A binder for this site has to cover aromatic and other nonpolar groups while accommodating the acids, amides and arginines scattered around them. The site spans helices and loops of a putative bacterial endoribonuclease L-PSP.

Target sequence: MSLRQVITIENAAVGPYSPGVQVGDTLYISGQIPLDFDTGSLVTGPIADQAAQALDNIGRVLSRAGFAWGDLVKCTILLTDINDFAAVNEVYARYVQQPYPARAAYAVAALPKGAGIEIEAIAIRDAAAPSA

Starting minibinder, 78 residues: SSRLRDEIMELYQLVRRLKKAKKRLKKKKKDGSASPEEVKKIKDLISKYTKEFREARAKSKNPDFVELEKEFEFILNN

Computed backbone of the complex, before any changes:
Amino acid sequence: MSLRQVITIENAAVGPYSPGVQVGDTLYISGQIPLDFDTGSLVTGPIADQAAQALDNIGRVLSRAGFAWGDLVKCTILLTDINDFAAVNEVYARYVQQPYPARAAYAVAALPKGAGIEIEAIAIRDAAAPSA
Amino acid sequence: SSRLRDEIMELYQLVRRLKKAKKRLKKKKKDGSASPEEVKKIKDLISKYTKEFREARAKSKNPDFVELEKEFEFILNN
């Protein structure tokens, strides 16, 4: 039996990568640009709408793999314009749960398909202790 | 709790998906840019999200979700 499990979602991969890879209790979530998996279209326009779509995609990978939002332990936010960070942070705060994952955020020269944001994440099963 | 937050996020995501699908449908009809097949695909997604929302809502007894339900139904009907 392989310790490695690939998480698949229809239309989620647009190249040679998996939307998620689970190894034991750890889930590695590929960087999510604002691609709408149901339509195949990139969400453009205000960065808040793009961030919400990227986070929705993370949620789909989590759900498909049987993980919860509280299982996130690391998120990395890639932006094409660092001045967008405050708007992204407001959206991000609606999705992630305490205890918050470790986080990096920084600007890059460009992202695939002209996206303004990409978010990658790591989850560990049952990492959260949110009930208190 | 984390279960409560996941329930809220599931419903919130479905509201957002419905809003996007409705906006896309209105734009396609206004622009005349979509084939009947494309319009049908969008309508099928709206039906799918509606079913998923109602199923997820039925599993929850939390009254805090009533506002999400009101928002969902408003978007669906307008």

All structures and binding outcomes described here are computed, and none has been measured in an experiment. Each candidate is made from, and compared with, the best design so far, called the reference. Initially, binder helix 1 supplies most of the interface, with helix 2 touching a target loop.

L45K, in helix 2, is predicted to weaken binding greatly. Binder Leu45 rests against target Asp38, and the lysine version cannot be placed reliably on the target. A nearby acid is apparently not enough to make a positive charge useful here.

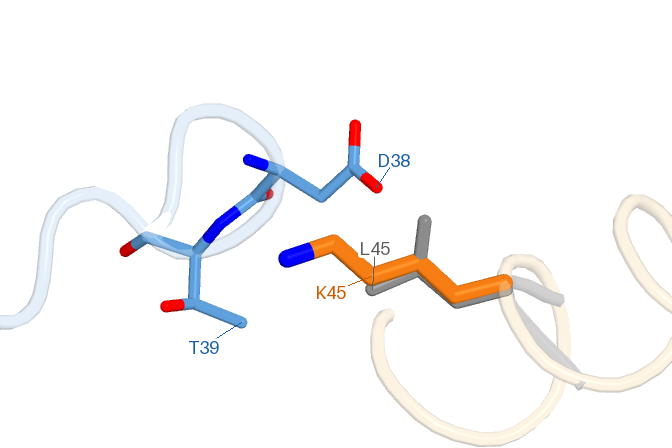
L45K overlaid on the earlier pose near target Asp38 and Thr39, with the old side chain gray, the new one orange and target residues blue. In every panel, a dashed line is a polar contact in that particular model; the text counts only contacts that most of the models share.

Y12F, in helix 1, leaves predicted binding about the same. Binder Tyr12 lies against target Tyr95, and phenylalanine keeps that contact while also touching Arg94. The hydroxyl seems dispensable, but removing it brings no advantage, so tyrosine stays.

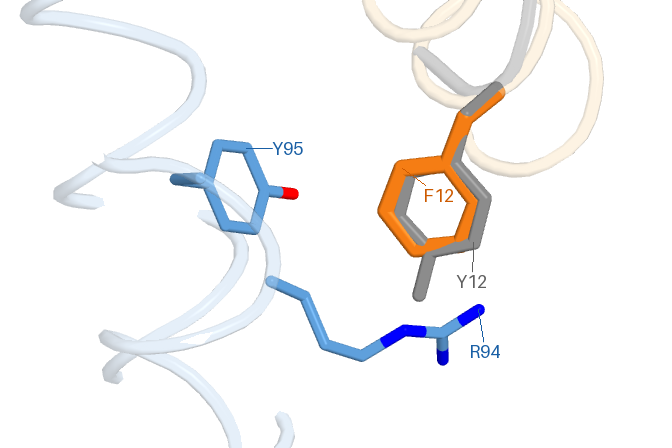
Y12F beside target Arg94 and Tyr95.

Together, S2R, D6N, E7Q and K43E make no appreciable difference to predicted binding and are not kept. Binder Arg2 reaches target Ala128. Binder Asn6 preserves the aspartate's hydrogen bond to the target Trp69 backbone but loses the one to Gln97. Binder positions 7 and 43 have no lasting target contact before or after.

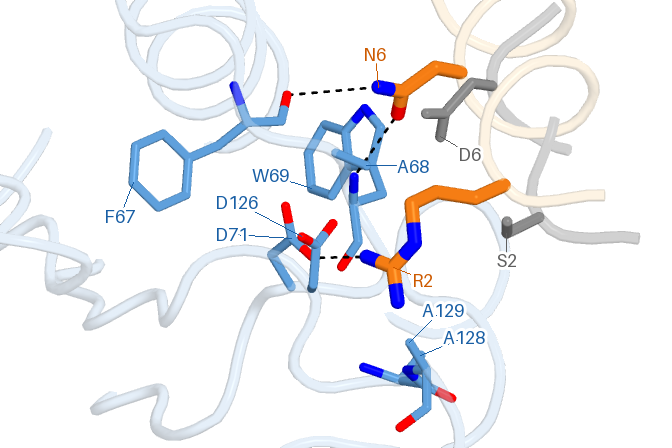
D6N and S2R near target Ala68, Trp69 and Ala128.

With R5K, predicted binding is essentially unchanged. Either side chain leans from helix 1 onto target Gln97, suggesting that both long, basic residues serve this contact. The reference keeps arginine.

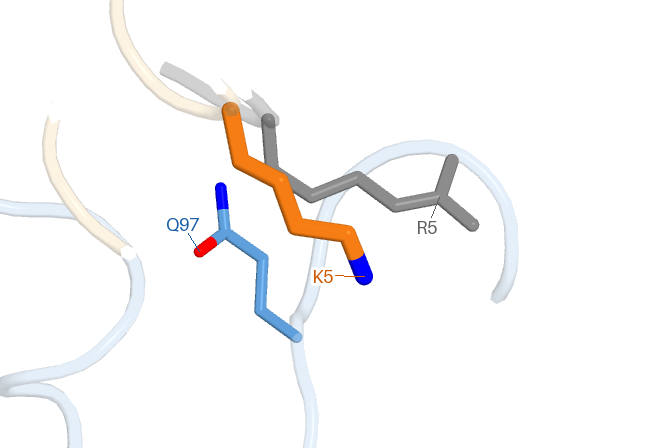
R5K next to target Gln97.

R16W, in helix 1, is predicted to strengthen binding. Binder Arg16 touches target Ala52 and hydrogen-bonds to Gln53 and the Asp49 backbone, whereas tryptophan lies across all three and Asp56. Covering this helical surface with a broad ring is probably worth more than the arginine's polar bonds. Binder Gln13 also gains hydrogen bonds to target Trp69 and the Asp56 backbone, although binder Asp6 loses its bond to target Gln97. This candidate becomes the reference.

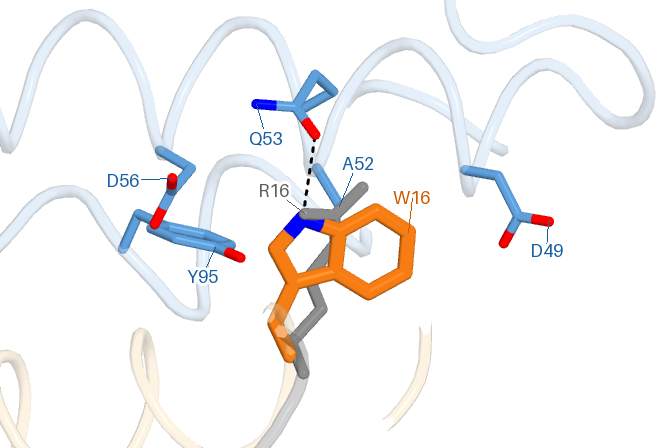
R16W with target Asp49, Ala52, Gln53 and Asp56.

Pairing M9L with L45H is predicted to weaken binding sharply. In the reference, binder Met9 meets the rings of target Trp69 and Tyr95, and binder Leu45 meets target Asp38. The candidate yields no dependable complex, so the loss cannot be assigned to either the branched leucine or the more polar histidine.

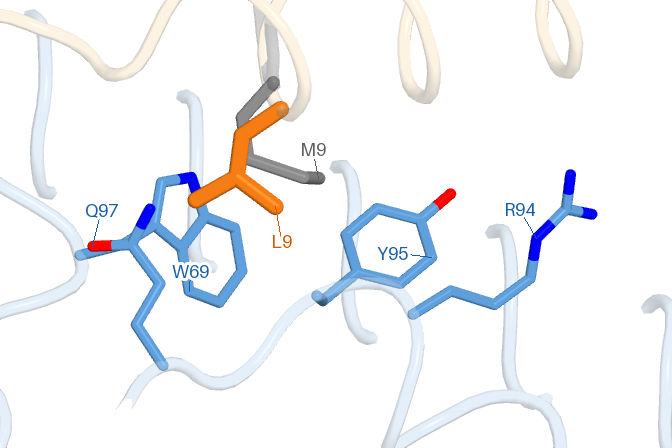
M9L near target Trp69 and Tyr95.

The combination of S2T, M9Q, Q13N and L45Y is also predicted to weaken binding greatly. It puts an amide at binder position 9, facing the target's aromatics, shortens the hydrogen-bonding side chain at 13 and enlarges residue 45. Any of these could hurt, but the modelled arrangement is too uncertain to tell.

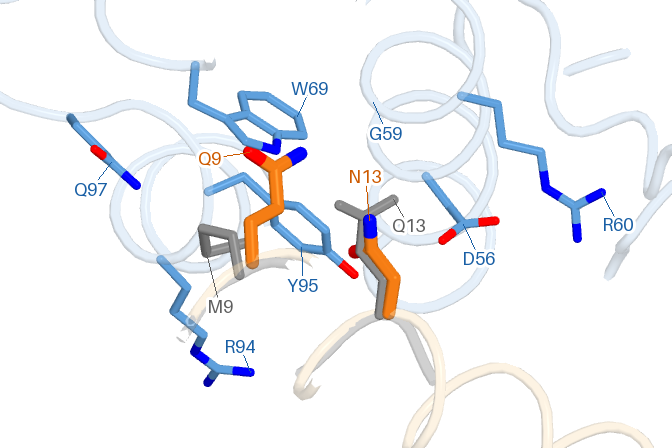
Q13N and M9Q superimposed on the earlier pose, with target Asp56, Trp69 and Tyr95.

R5Y alone is predicted to weaken binding severely. Binder Arg5 contacts target Gln97, and with tyrosine there is no convincing placement. Since lysine is tolerated, the position may need flexibility, positive charge or both.

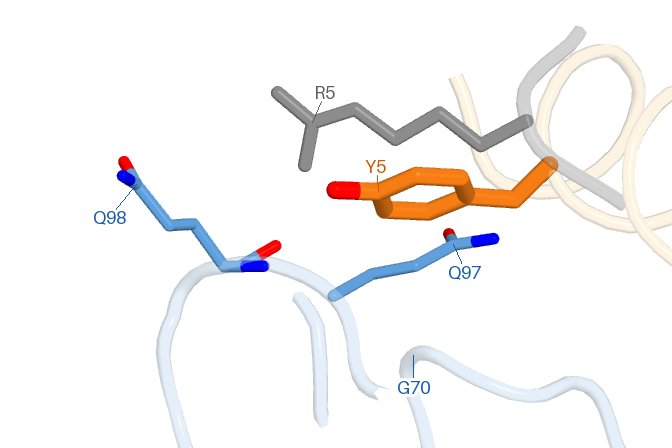
R5Y laid over the earlier pose near target Gly70, Gln97 and Gln98.

A candidate carrying K20E and K23H is predicted to weaken binding by a wide margin. On helix 1, Lys20 forms a salt bridge with target Asp36 and a hydrogen bond with Gln53, while binder Lys23 pairs with target Asp49. Reversing one charge and largely removing the other plausibly suits these acids poorly, though the new contacts cannot be established.

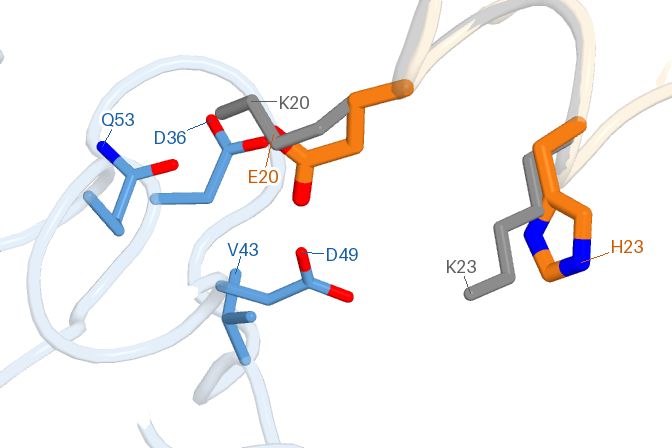
K20E and K23H on the earlier pose, beside target Asp36, Asp49 and Gln53.

M9R with L45I is predicted to weaken binding greatly, and the binder shifts on the target. Binder Arg9 still touches target Trp69 and Tyr95 and adds hydrogen bonds to Gln97 and the Tyr95 backbone. However, binder Ile45 loses touch with target Asp38, binder Asp6 with target Ala68 and the Trp69 backbone, and binder Tyr12 with target Tyr95. The added bonds apparently do not repay the disruption.

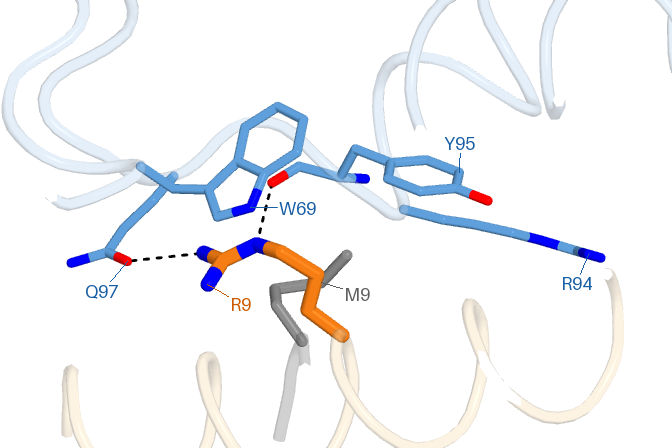
M9R among target Trp69, Arg94, Tyr95 and Gln97.

Taken together, D6A, W16R, R17H and K70E are predicted to weaken binding sharply. The binder gives up Asp6, which bonds to the target Trp69 backbone, the Trp16 ring, and Arg17, which forms a salt bridge with target Asp56. Binder Lys70, in helix 3, has no steady contact to lose. No trustworthy complex emerges, and the effects cannot be separated.

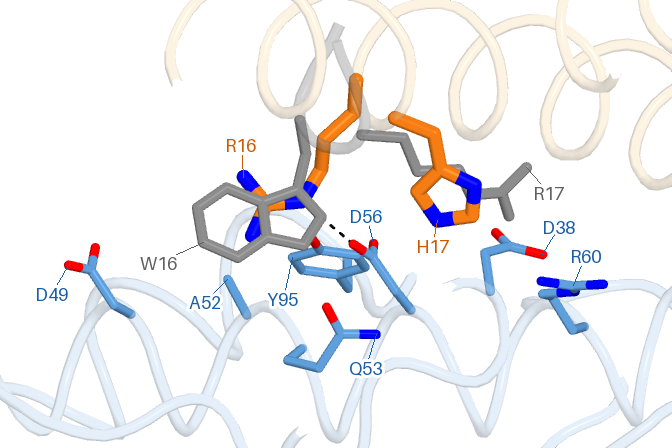
W16R and R17H with target Asp49, Gln53, Asp56 and Arg60.

The set S2R, D6Q, Q13M and K20Q is predicted to strengthen binding. Binder Met13 replaces glutamine's hydrogen bonds with close contact to target Gly59 and Trp69, a surface that may suit a flexible nonpolar chain. Binder Gln6 keeps the bond to the target Trp69 backbone, and binder Arg2 just grazes target Ala128. Binder Gln20 gives up the salt bridge to target Asp36 and the hydrogen bond to Gln53, which now bonds to binder Trp16. All four changes enter the reference, with none individually credited.

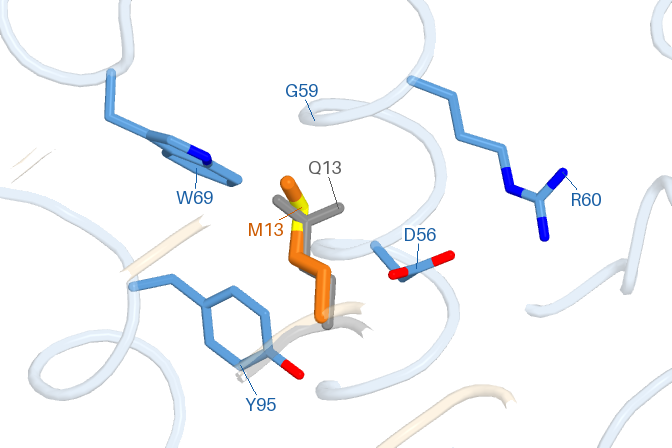
Q13M beside target Asp56, Gly59 and Trp69.

Q20H is predicted to weaken binding greatly. Binder Gln20 only brushes target Asp36, Val43 and Gln53, yet histidine leaves the binder without a reliable placement. Such light contacts do not explain so large a loss.

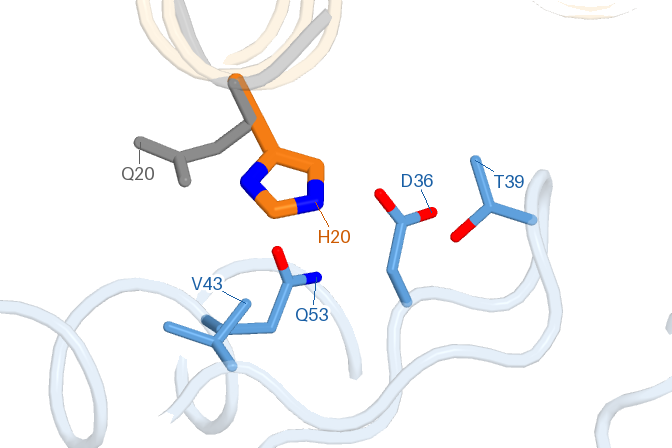
Q20H overlaid on the earlier pose near target Asp36, Val43 and Gln53.

M9I and Y12Q together are predicted to strengthen binding. Binder Ile9 maintains the nonpolar contact with target Trp69 and Tyr95. Binder Gln12 stays against target Arg94 and Tyr95 and adds a hydrogen bond to the Arg94 backbone. Binder Arg5 also gains bonds to the backbone of target Ala93 and Arg94, while its own backbone loses one to target Gln97. Better pairing with the end of this target helix may explain the gain, though neither change is tested alone. Both are carried forward.

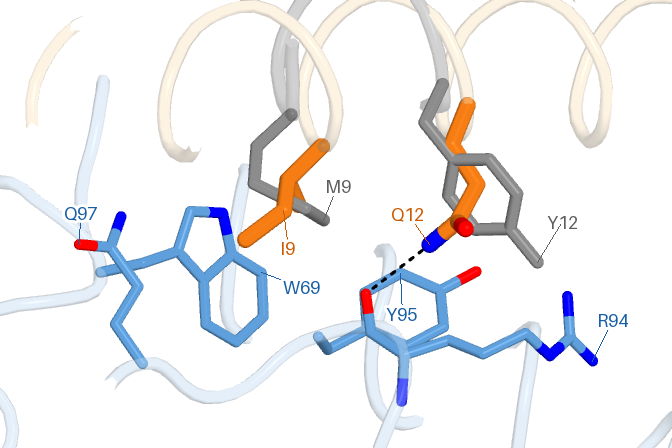
M9I and Y12Q with target Trp69, Arg94 and Tyr95.

R5M plus Y49I is predicted to weaken binding severely. Binder Arg5 hydrogen-bonds to the backbone of target Ala93, Arg94 and Val96, and Tyr49 on binder helix 2 bonds to target Asp38. Neither replacement side chain can donate those bonds, a likely cost, although the candidate's own contacts remain uncertain.

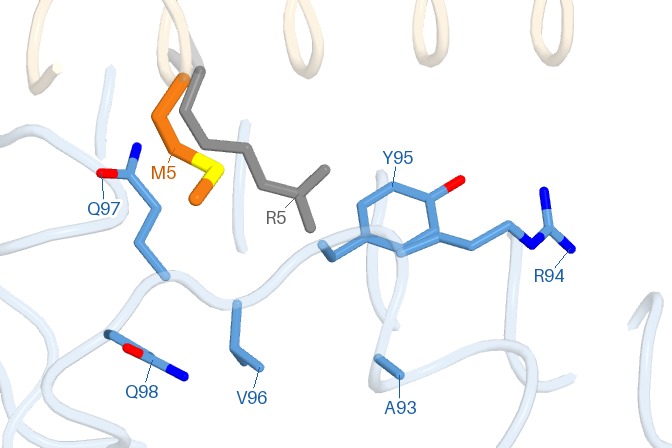
R5M set on the earlier pose, with target Ala93, Arg94, Val96 and Gln97.

Farther along helix 1, R24H is predicted to weaken binding greatly. Binder Arg24 lies against Thr39 in a target loop. Histidine may be too short to substitute, but there is no dependable model of the complex to confirm this.

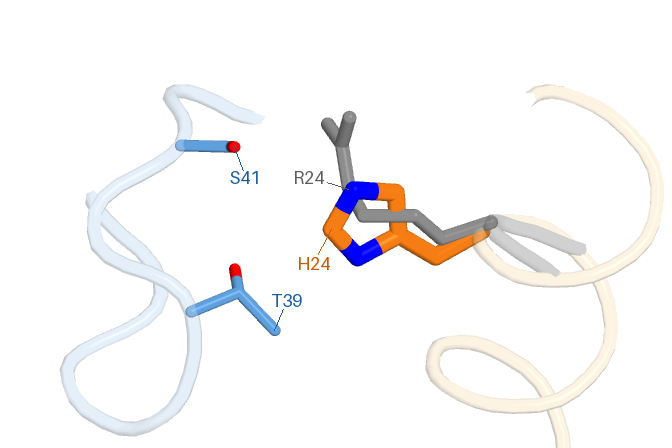
R24H superimposed on the earlier pose beside target Thr39 and Ser41.

Combining I9R and L45F is predicted to weaken binding sharply. It introduces a charge facing target Trp69 and Tyr95 and a bulky ring by target Asp38, and no credible placement results. Both candidates with binder Arg9 fare poorly, but both also replace Leu45, so arginine cannot take sole blame.

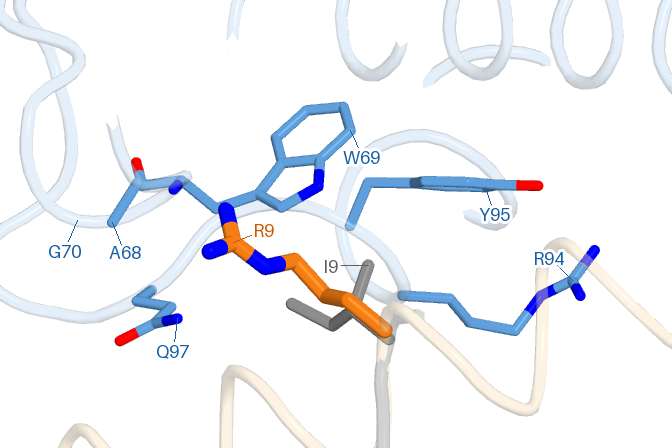
I9R laid over the earlier pose near target Trp69, Tyr95 and Gln97.

N62S has little effect on predicted binding. Neither side chain makes sustained contact with the target from this binder loop, and the reference stands.

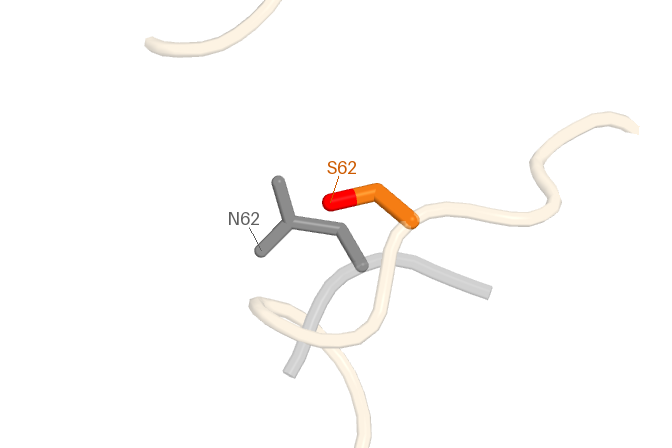
N62S, with no target residue near enough to be shown.

The best design overall carries S2R, D6Q, M9I, Y12Q, Q13M, R16W and K20Q. Its interface is modelled with confidence, and it is predicted to bind far more strongly than the starting design.

Final sequence: SRRLRQEIIELQMLVWRLKQAKKRLKKKKKDGSASPEEVKKIKDLISKYTKEFREARAKSKNPDFVELEKEFEFILNN

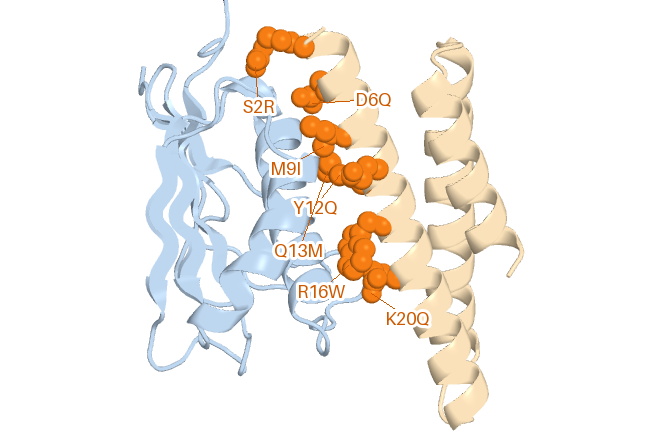
The final complex, with the target pale blue, the binder pale orange and side chains that differ from the start as orange spheres.

The predictions favor a binder helix with a nonpolar center and polar flanks. Tryptophan at binder position 16, spread over target Asp49, Ala52, Gln53 and Asp56, is the only gain traced to a single change. Beside it, binder Ile9 and Met13 cover the target surface around Trp69, although their support comes from combined changes.

Around that center, the favored design hydrogen-bonds to the target backbone, with binder Arg5 and Gln12 at the helix end around target Arg94 and binder Gln6 at target Trp69. It also keeps binder Arg17 paired with target Asp56, binder Arg24 against target Thr39, and binder Leu45 and Tyr49 at target Asp38.

On the binder, the predictions argue most directly against tyrosine at 5, histidine at 20 or 24, and lysine at 45. Every candidate that replaces Leu45 fares much worse, though most carry other changes. Polar or charged residues at 9 and an acid at 20 also look unfavorable, but are seen only in combination.